A methionine near the end of a helix, with an arginine on one side and a leucine on the other, marks the site studied here. The target is a putative transcriptional regulator from Corynebacterium kutscheri, possibly just one domain of it, and the binder is a nanobody. All structures and binding effects here are computed, and none is measured.

Target: MRMYEDNDINNTLFNEEVVSAASEVFSMLADITRIKIILALSTHGELAVGTLAKVVNRRPPSVSQHLAKMRMLRIVLSRQEGTTVYYRLADEHASALVREALHQAEHTLIETSQIPGHHIGDQ

Starting nanobody: QVQLVESGGGLVQAGGSLRLSCAASGSILFIIAMGWYRQAPGKQRELVAAINSDGNTFYADSVKGRFTLSRDNAKNTVYLQMNSLKPEDTAVYYCNVIGSGGYWGQGTQVTVSS

Predicted complex (target, then binder):
């Protein structure tokens, strides 16, 4: 039992397919607009493209391009209702990764500030 | 890690066809999704077609029904078959991993004359 479980863990950690796919996920998340899209969907659940565009302050064609890429990587799911396409997060992984990245960024910015009372990220 | 090289562009009259190739330096089995982008002069680069490892596809509205993606894992190549070409399809075409960190090849020029 322990040997089988250890082998599964080692295969996961050093599986080149999984490592390569994880790199693609991180690269997808390395975009200001896509971070905002993930946060908006995490907060509001399911949103239409037009509403999402307003929330992230970008034009609908640009947001649609971002969502198409995110859907190809299975980060979001789409649902069509008439002429309107709605999007939601596929699961909680993308939002969890984004939250951890924001936490790390806030920590780094606070440390480089060194000014008492200067806080970023709590707003 | 995997390098991608575009080819197959050229000059073609409206209504014609071209097949673009995206050859990888290594296995494409590790790539979740690949796509073709295009950039016309003065315009932003846009995703025109993509295919993921599940076989799900995306086509921009401007190319639906005219462009077809296919993936040949044995040759580590993705193809874009472009039919019924229009002058507005004129652009430099790039292939890339959908999760790319921003590296782009030289692309392949497609010019469609009216």
């Amino acid at each position: 039992m322990r040997m089988y479980e250890d082998n599964d863990i080692n295969n996961t950690l050093f599986n080149e397919e999984v490592v390569s796919a994880a790199s693609e996920v991180f690269s997808m998340l390395a975009d200001i607009t896509r971070i905002k899209i993930i946060l908006a969907l995490s907060t509001h659940g399911e949103l239409a493209v037009g509403t999402l565009a307003k929330v992230v302050n970008r034009r609908p064609p640009s947001v649609s391009q971002h969502l198409a890429k995110m859907r190809m990587l299975r980060i979001v799911l789409s649902r069509q209702e008439g002429t309107t396409v709605y999007y939601r997060l596929a699961d909680e992984h993308a939002s969890a990764l984004v939250r951890e990245a924001l936490h790390q960024a806030e920590h780094t910015l606070i440390e480089t500030s060194q000014i008492p009372g200067h806080h970023i990220g709590d707003q | 890690q995997v390098q991608l090289v575009e080819s197959g562009g050229g000059l073609v009259q409206a209504g014609g066809s071209l097949r673009l190739s995206c050859a990888a330096s290594g296995s494409i089995l590790f790539i979740i999704a690949m796509g073709w982008y295009r950039q016309a002069p003065g315009k932003q680069r846009e995703l025109v077609a993509a295919i993921n490892s599940d076989g799900n596809t995306f086509y921009a509205d401007s190319v639906k029904g005219r462009f077809t993606l296919s993936r040949d894992n044995a040759k580590n190549t993705v193809y874009l078959q472009m039919n019924s070409l229009k002058p507005e399809d004129t652009a430099v075409y790039y292939c890339n991993v959908i999760g790319s960190g921003g590296y782009w090849g030289q692309g392949t020029q497609v010019t469609v004359s009216s």

Numbering is sequential along each chain, with no antibody scheme. The nanobody's CDR1, CDR2 and CDR3 loops all reach the target's Met72 or its neighbours. Every substitution is in the binder, and each mutant is built on and compared with the baseline, the best design so far.

In CDR1, Phe30 rests against the target's Glu17. Does Phe30 to Ile reduce affinity?

Prediction: Yes, it reduces it. Ile30 finds no steady partner, and the binder's Ile32 loses the target's Leu73. The broad ring may help seat the whole loop.

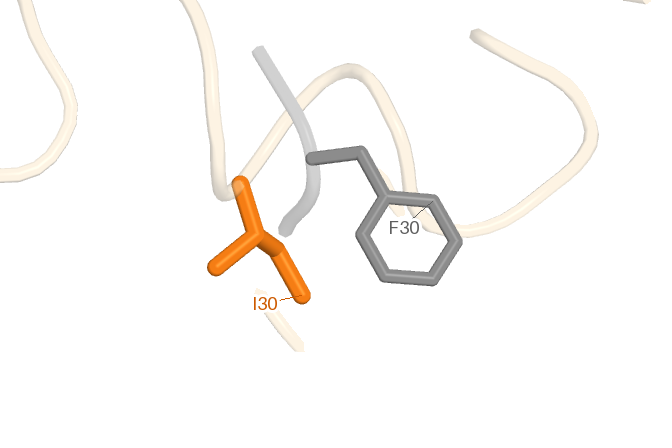
Phe30 to Ile, with the old side chain gray and the new one orange; target residues, blue in these close-ups, are too distant to appear here. Each close-up shows one of several predicted models, with close polar atoms joined by dashes; the text counts only contacts that most of the models share.

Ile98 in CDR3 packs against the target's Lys69, Met72 and Leu73. Is Ile98 to Ala better, worse or a tie?

Prediction: Far worse. No reliable binding arrangement emerges. Alanine's methyl group probably cannot cover the greasy patch formed by methionine, leucine and the lysine's carbon chain.

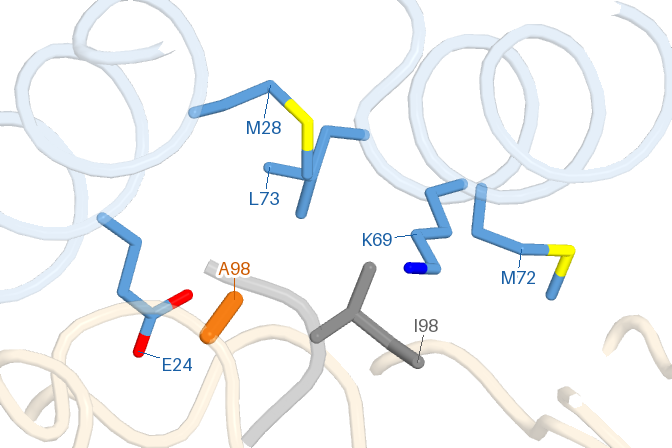
Ile98 to Ala, overlaid on the baseline complex near target Lys69, Met72 and Leu73.

Leu29 in CDR1 has no lasting contact with the target. What does Leu29 to Ser do to binding?

Prediction: It enhances binding, and this mutant becomes the baseline. Ser29 has no steady partner either, so the contacts leave the gain unexplained.

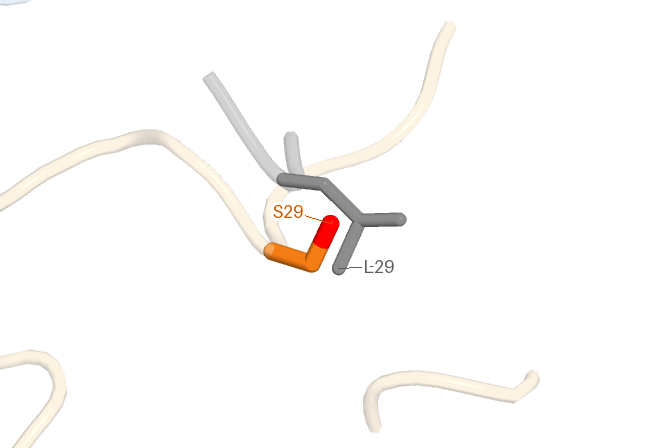
Leu29 to Ser, with no target residue near enough to draw.

In CDR3, Val97 lies against the target's Glu24, and Gly99 makes a backbone hydrogen bond to its Ser27. Are Val97 to Asn and Gly99 to Tyr together enhancing, neutral or detrimental?

Prediction: Strongly detrimental. Tyr99 packs against the target's Glu24, Ser27 and Met28, but the hydrogen bond is gone and Asn97 holds nothing steadily. The new packing seems a poor trade, though either substitution could be responsible.

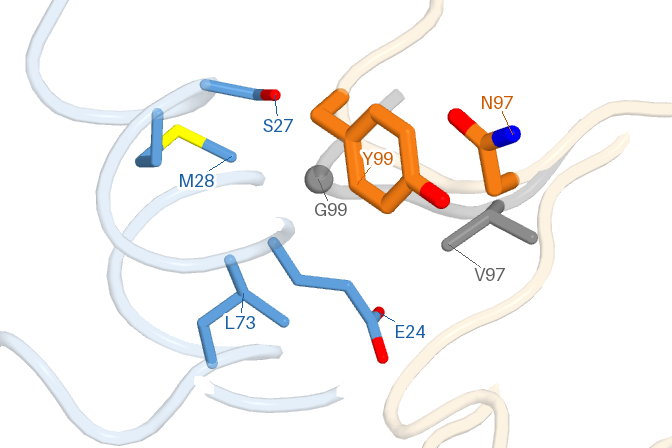
Val97 to Asn and Gly99 to Tyr, with target Glu24, Ser27 and Met28.

Asn52 in CDR2 touches the target's Met72 and hydrogen-bonds to its backbone, while Phe30 meets the target's Glu17. Say we make Phe30 to Leu and Asn52 to Met: gain, loss or no real change?

Prediction: A large loss, with no convincing complex. A methionine side chain cannot replace the amide's hydrogen bond, but the missing ring may matter too.

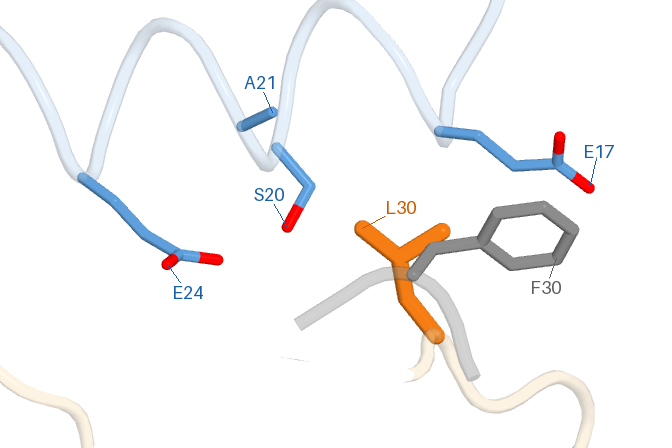
Phe30 to Leu, overlaid on the baseline complex near target Glu17, Ser20 and Ala21.

Phe58 in CDR2 covers the target's Ala68 and Met72, near the bond from Asn52 to that methionine. What affinity change is expected from Asn52 to Met with Phe58 to Glu?

Prediction: A large decrease. The nanobody docks differently, with Glu58 against the target's Lys54 and Met52 only grazing that region. Losing a hydrogen bond while bringing charge to a nonpolar patch plausibly undoes the original fit.

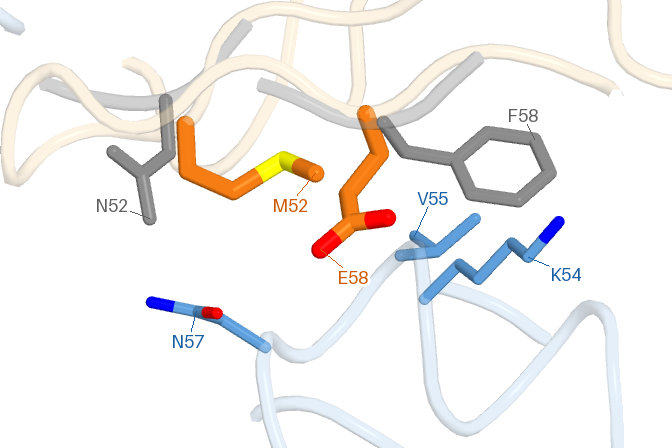
Asn52 to Met and Phe58 to Glu, with target Lys54, Val55 and Asn57.

Ala50 in CDR2 sits against the target's Met72, and Phe30 against its Glu17. Does Phe30 to Arg with Ala50 to Ile reduce affinity?

Prediction: Yes, sharply. The binder moves, placing Arg30 on the target's Glu106 and Ile50 on its Val55. Arginine might seem suited to Glu17, but that pairing does not appear, and isoleucine may crowd Met72.

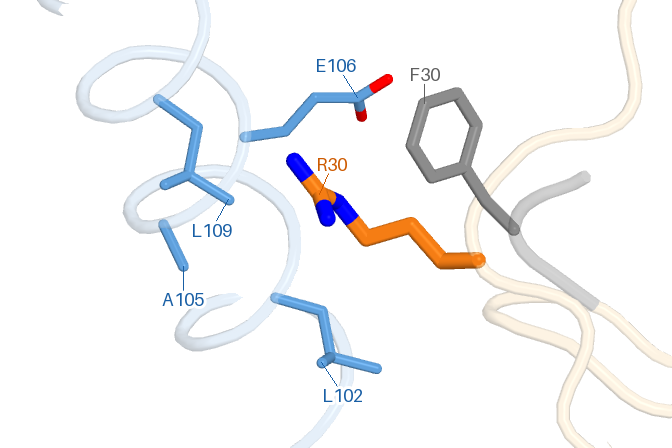
Phe30 to Arg, with target Leu102, Ala105, Glu106 and Leu109.

Gly99 bonds through its backbone to the target's Ser27. Is Gly99 to Ser alone better, worse or a tie?

Prediction: Far worse, and the binder's placement becomes uncertain. Since even a small side chain is costly, this spot probably needs glycine's compactness or its unusual backbone freedom. That would fit the earlier tyrosine mutant too.

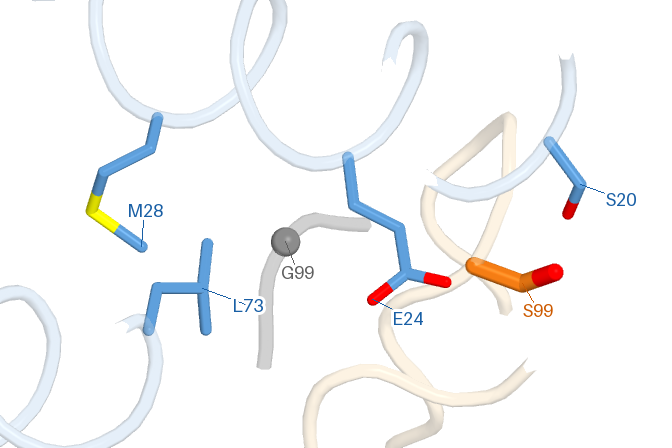
Gly99 to Ser, overlaid on the baseline complex near target Ser20, Glu24 and Met28.

Asn52 and Phe58 both touch the target's Met72, and Phe58 also its Ala68. What do Asn52 to Ser and Phe58 to Gly do to binding?

Prediction: They impair it severely, leaving no dependable docking. Serine may be too short for the hydrogen bond, and glycine offers no side chain for packing. Their separate costs are unknown.

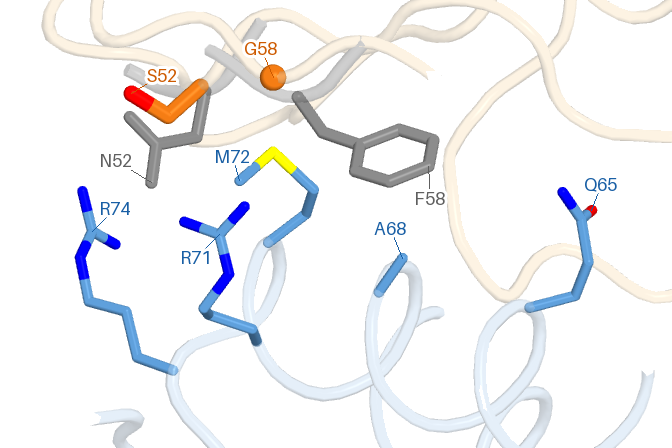
Asn52 to Ser and Phe58 to Gly, overlaid on the baseline complex near target Ala68, Arg71 and Met72.

Ser100 in CDR3 only brushes the target's Ser27, while Phe30 leans on its Glu17. Are Phe30 to Ile and Ser100 to Pro enhancing, neutral or detrimental?

Prediction: Detrimental. Both new residues meet the target's Leu102 in a different arrangement. Ile30 was already unfavorable on its own, so proline's share is unclear.

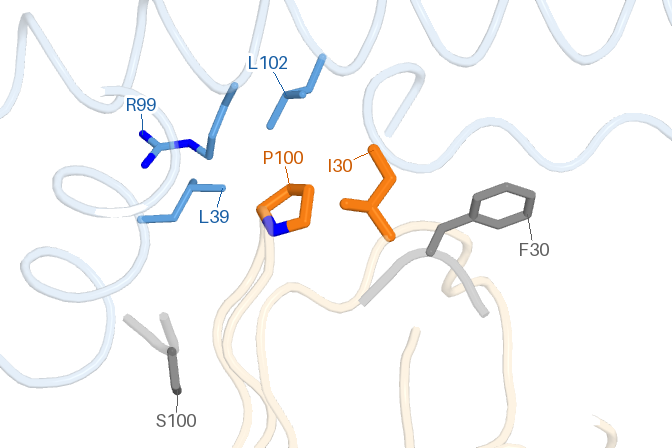
Phe30 to Ile and Ser100 to Pro, with target Leu39, Arg99 and Leu102.

Ile31 in CDR1 skims the target's Glu24, and Ala50 touches its Met72. Suppose we make Ile31 to Thr and Ala50 to Leu: gain, loss or no real change?

Prediction: A large loss, without a trustworthy complex. Leucine may be too bulky beside Met72, although Thr31 could also unsettle its loop.

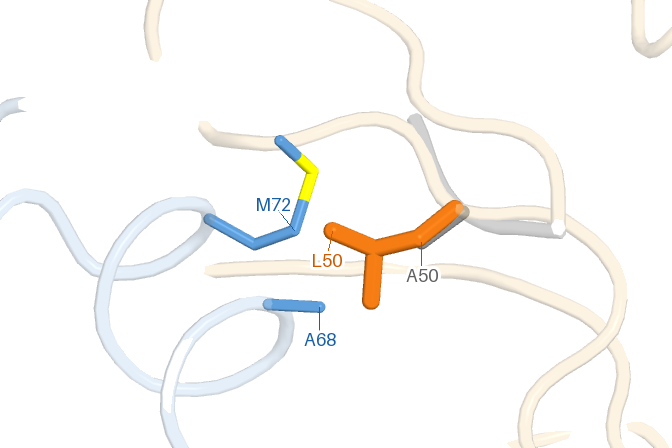
Ala50 to Leu, overlaid on the baseline complex near target Ala68 and Met72.

Phe58 lies across the target's Ala68 and Met72. What affinity change is expected from Phe58 to Ile?

Prediction: A large decrease, and no clear binding position. Isoleucine is hydrophobic too, so the ring's flat shape and reach probably matter. Glutamate and glycine also lacked them.

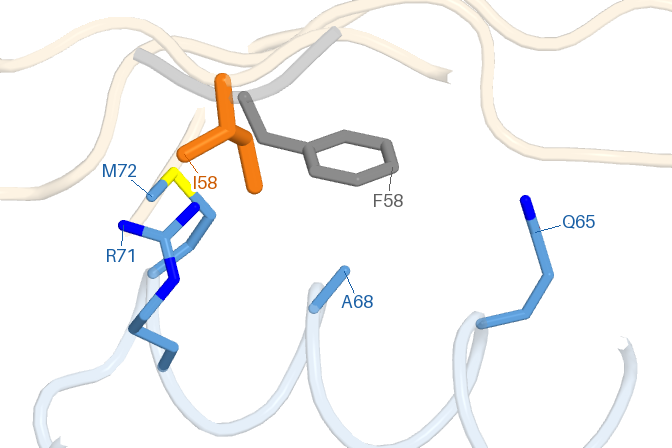
Phe58 to Ile, overlaid on the baseline complex near target Ala68, Arg71 and Met72.

Ala50 and Asn52 both meet the target's Met72. Does Ala50 to Val with Asn52 to Tyr reduce affinity?

Prediction: Yes, it reduces it. In a changed docking, Tyr52 bonds to the backbone of the target's Lys54 and packs against its Asn57, while Val50 has no steady contact. Added bulk around Met72 may displace the binder.

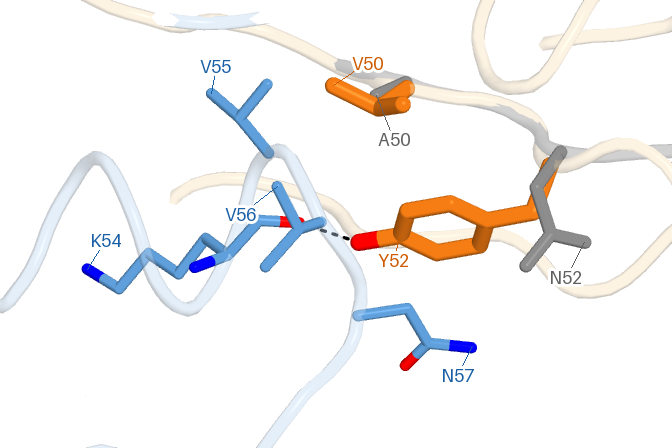
Ala50 to Val and Asn52 to Tyr, with target Lys54, Val55 and Asn57.

In the baseline, Thr57 of CDR2 lightly touches the target's Arg71 and Met72. Is Thr57 to Trp better, worse or a tie?

Prediction: Worse. Trp57 makes a backbone hydrogen bond to Arg71, but the binder's Ile32 loses its packing on the target's Ala21 and its backbone bond to Glu24. A local gain apparently costs CDR1 its fit.

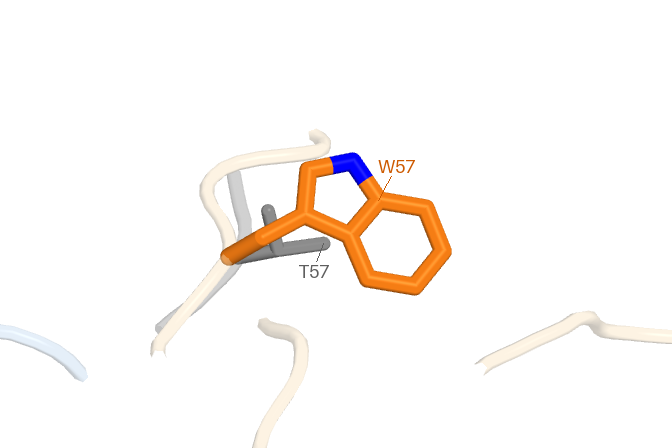
Thr57 to Trp, with no target residue near enough to draw.

Asp54 in CDR2 forms a salt bridge with the target's Arg74. What does Asp54 to Trp do to binding?

Prediction: It enhances binding, and Trp54 joins Ser29 in the baseline. The ring packs against Arg74, while the binder's Ser53 loses its hydrogen bond to that arginine, and Phe58 and Ile98 lose contact with the target's Met72. Aromatic rings pair well with arginine's flat, charged end, which may outweigh these losses.

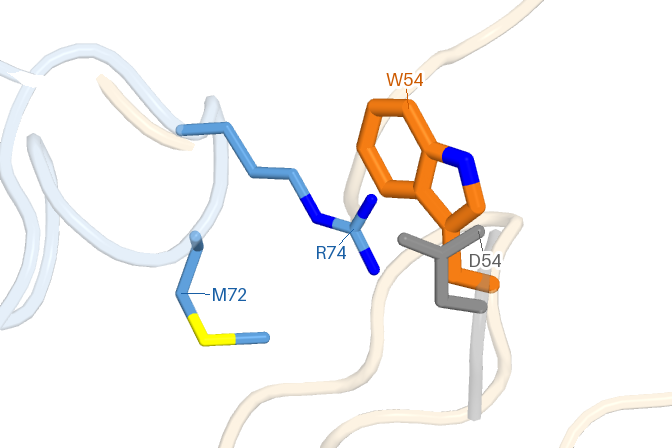
Asp54 to Trp, with target Met72 and Arg74.

Ala33 in CDR1 nestles against the target's Met72. Is Ala33 to Tyr enhancing, neutral or detrimental?

Prediction: Strongly detrimental. The binder finds no credible placement, probably because a ring cannot fit where a methyl group already reaches the target.

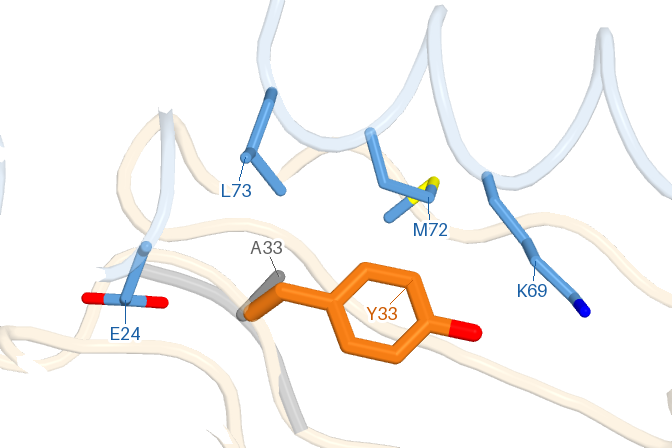
Ala33 to Tyr, overlaid on the baseline complex near target Lys69, Met72 and Leu73.

Ser29 now grazes the target's Glu16, Glu17 and Ser20, and Asn56 in CDR2 hydrogen-bonds to its Arg74. Say we make Ser29 to Phe and Asn56 to Glu: gain, loss or no real change?

Prediction: A gain, and both are kept. Phe29 packs against Glu16 and Glu17, and Glu56 forms a salt bridge with Arg74, restoring a charge pair beside Trp54. Either or both could account for the improvement.

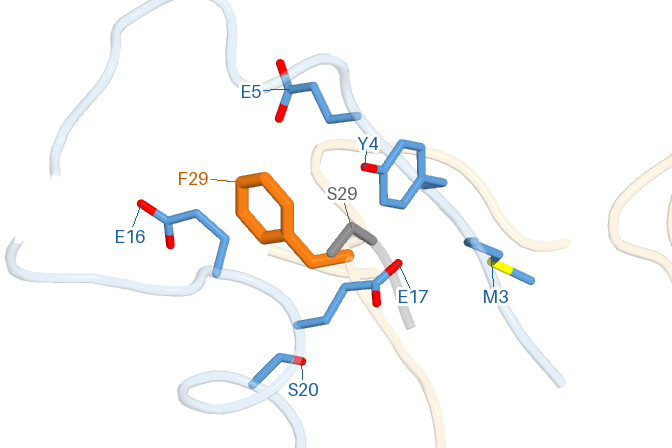
Ser29 to Phe, with target Met3, Glu16, Glu17 and Ser20.

This mutant is the best overall. It differs from the start by Leu29 to Phe, Asp54 to Trp and Asn56 to Glu, and is predicted to bind far better, with a confidently modelled interface.

Final nanobody: QVQLVESGGGLVQAGGSLRLSCAASGSIFFIIAMGWYRQAPGKQRELVAAINSWGETFYADSVKGRFTLSRDNAKNTVYLQMNSLKPEDTAVYYCNVIGSGGYWGQGTQVTVSS

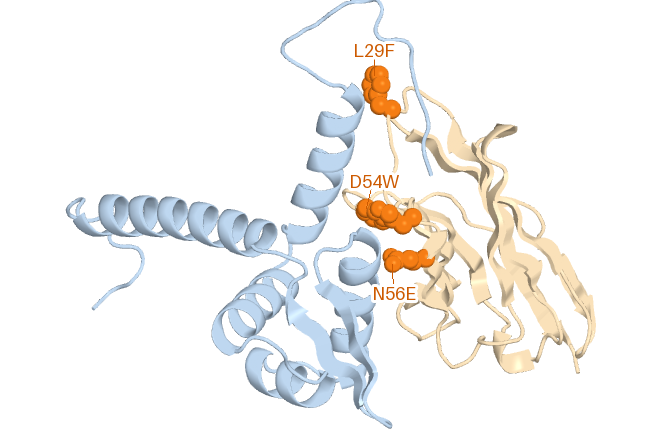
The final complex, with the target pale blue, the binder pale orange and the side chains that differ from the start as orange spheres.

What, then, does this target want? Around its Met72, the predictions favor a close fit: small residues at binder positions 33 and 50, and Asn52 to bond with the backbone. The evidence for 50 and 52 comes only from double mutants. They also favor Phe58 over the target's Ala68, the hydrophobic bulk of Ile98 against its Lys69 and Leu73, and glycine at 99.

Along the target's helix from Glu16 to Glu24, the favored design has rings at 29 and 30, with Ile32 packing and making a backbone bond. At the target's Arg74, it has tryptophan at 54 and an acid at 56, though the contributions of 29 and 56 are not separated.

The predictions argue against crowding Met72, shrinking Ile98, adding a side chain at 99, placing tryptophan at 57, or trading the rings at 30 and 58 for branched side chains. The modelled gains come at the edges of the site, with the residues around the methionine left unchanged.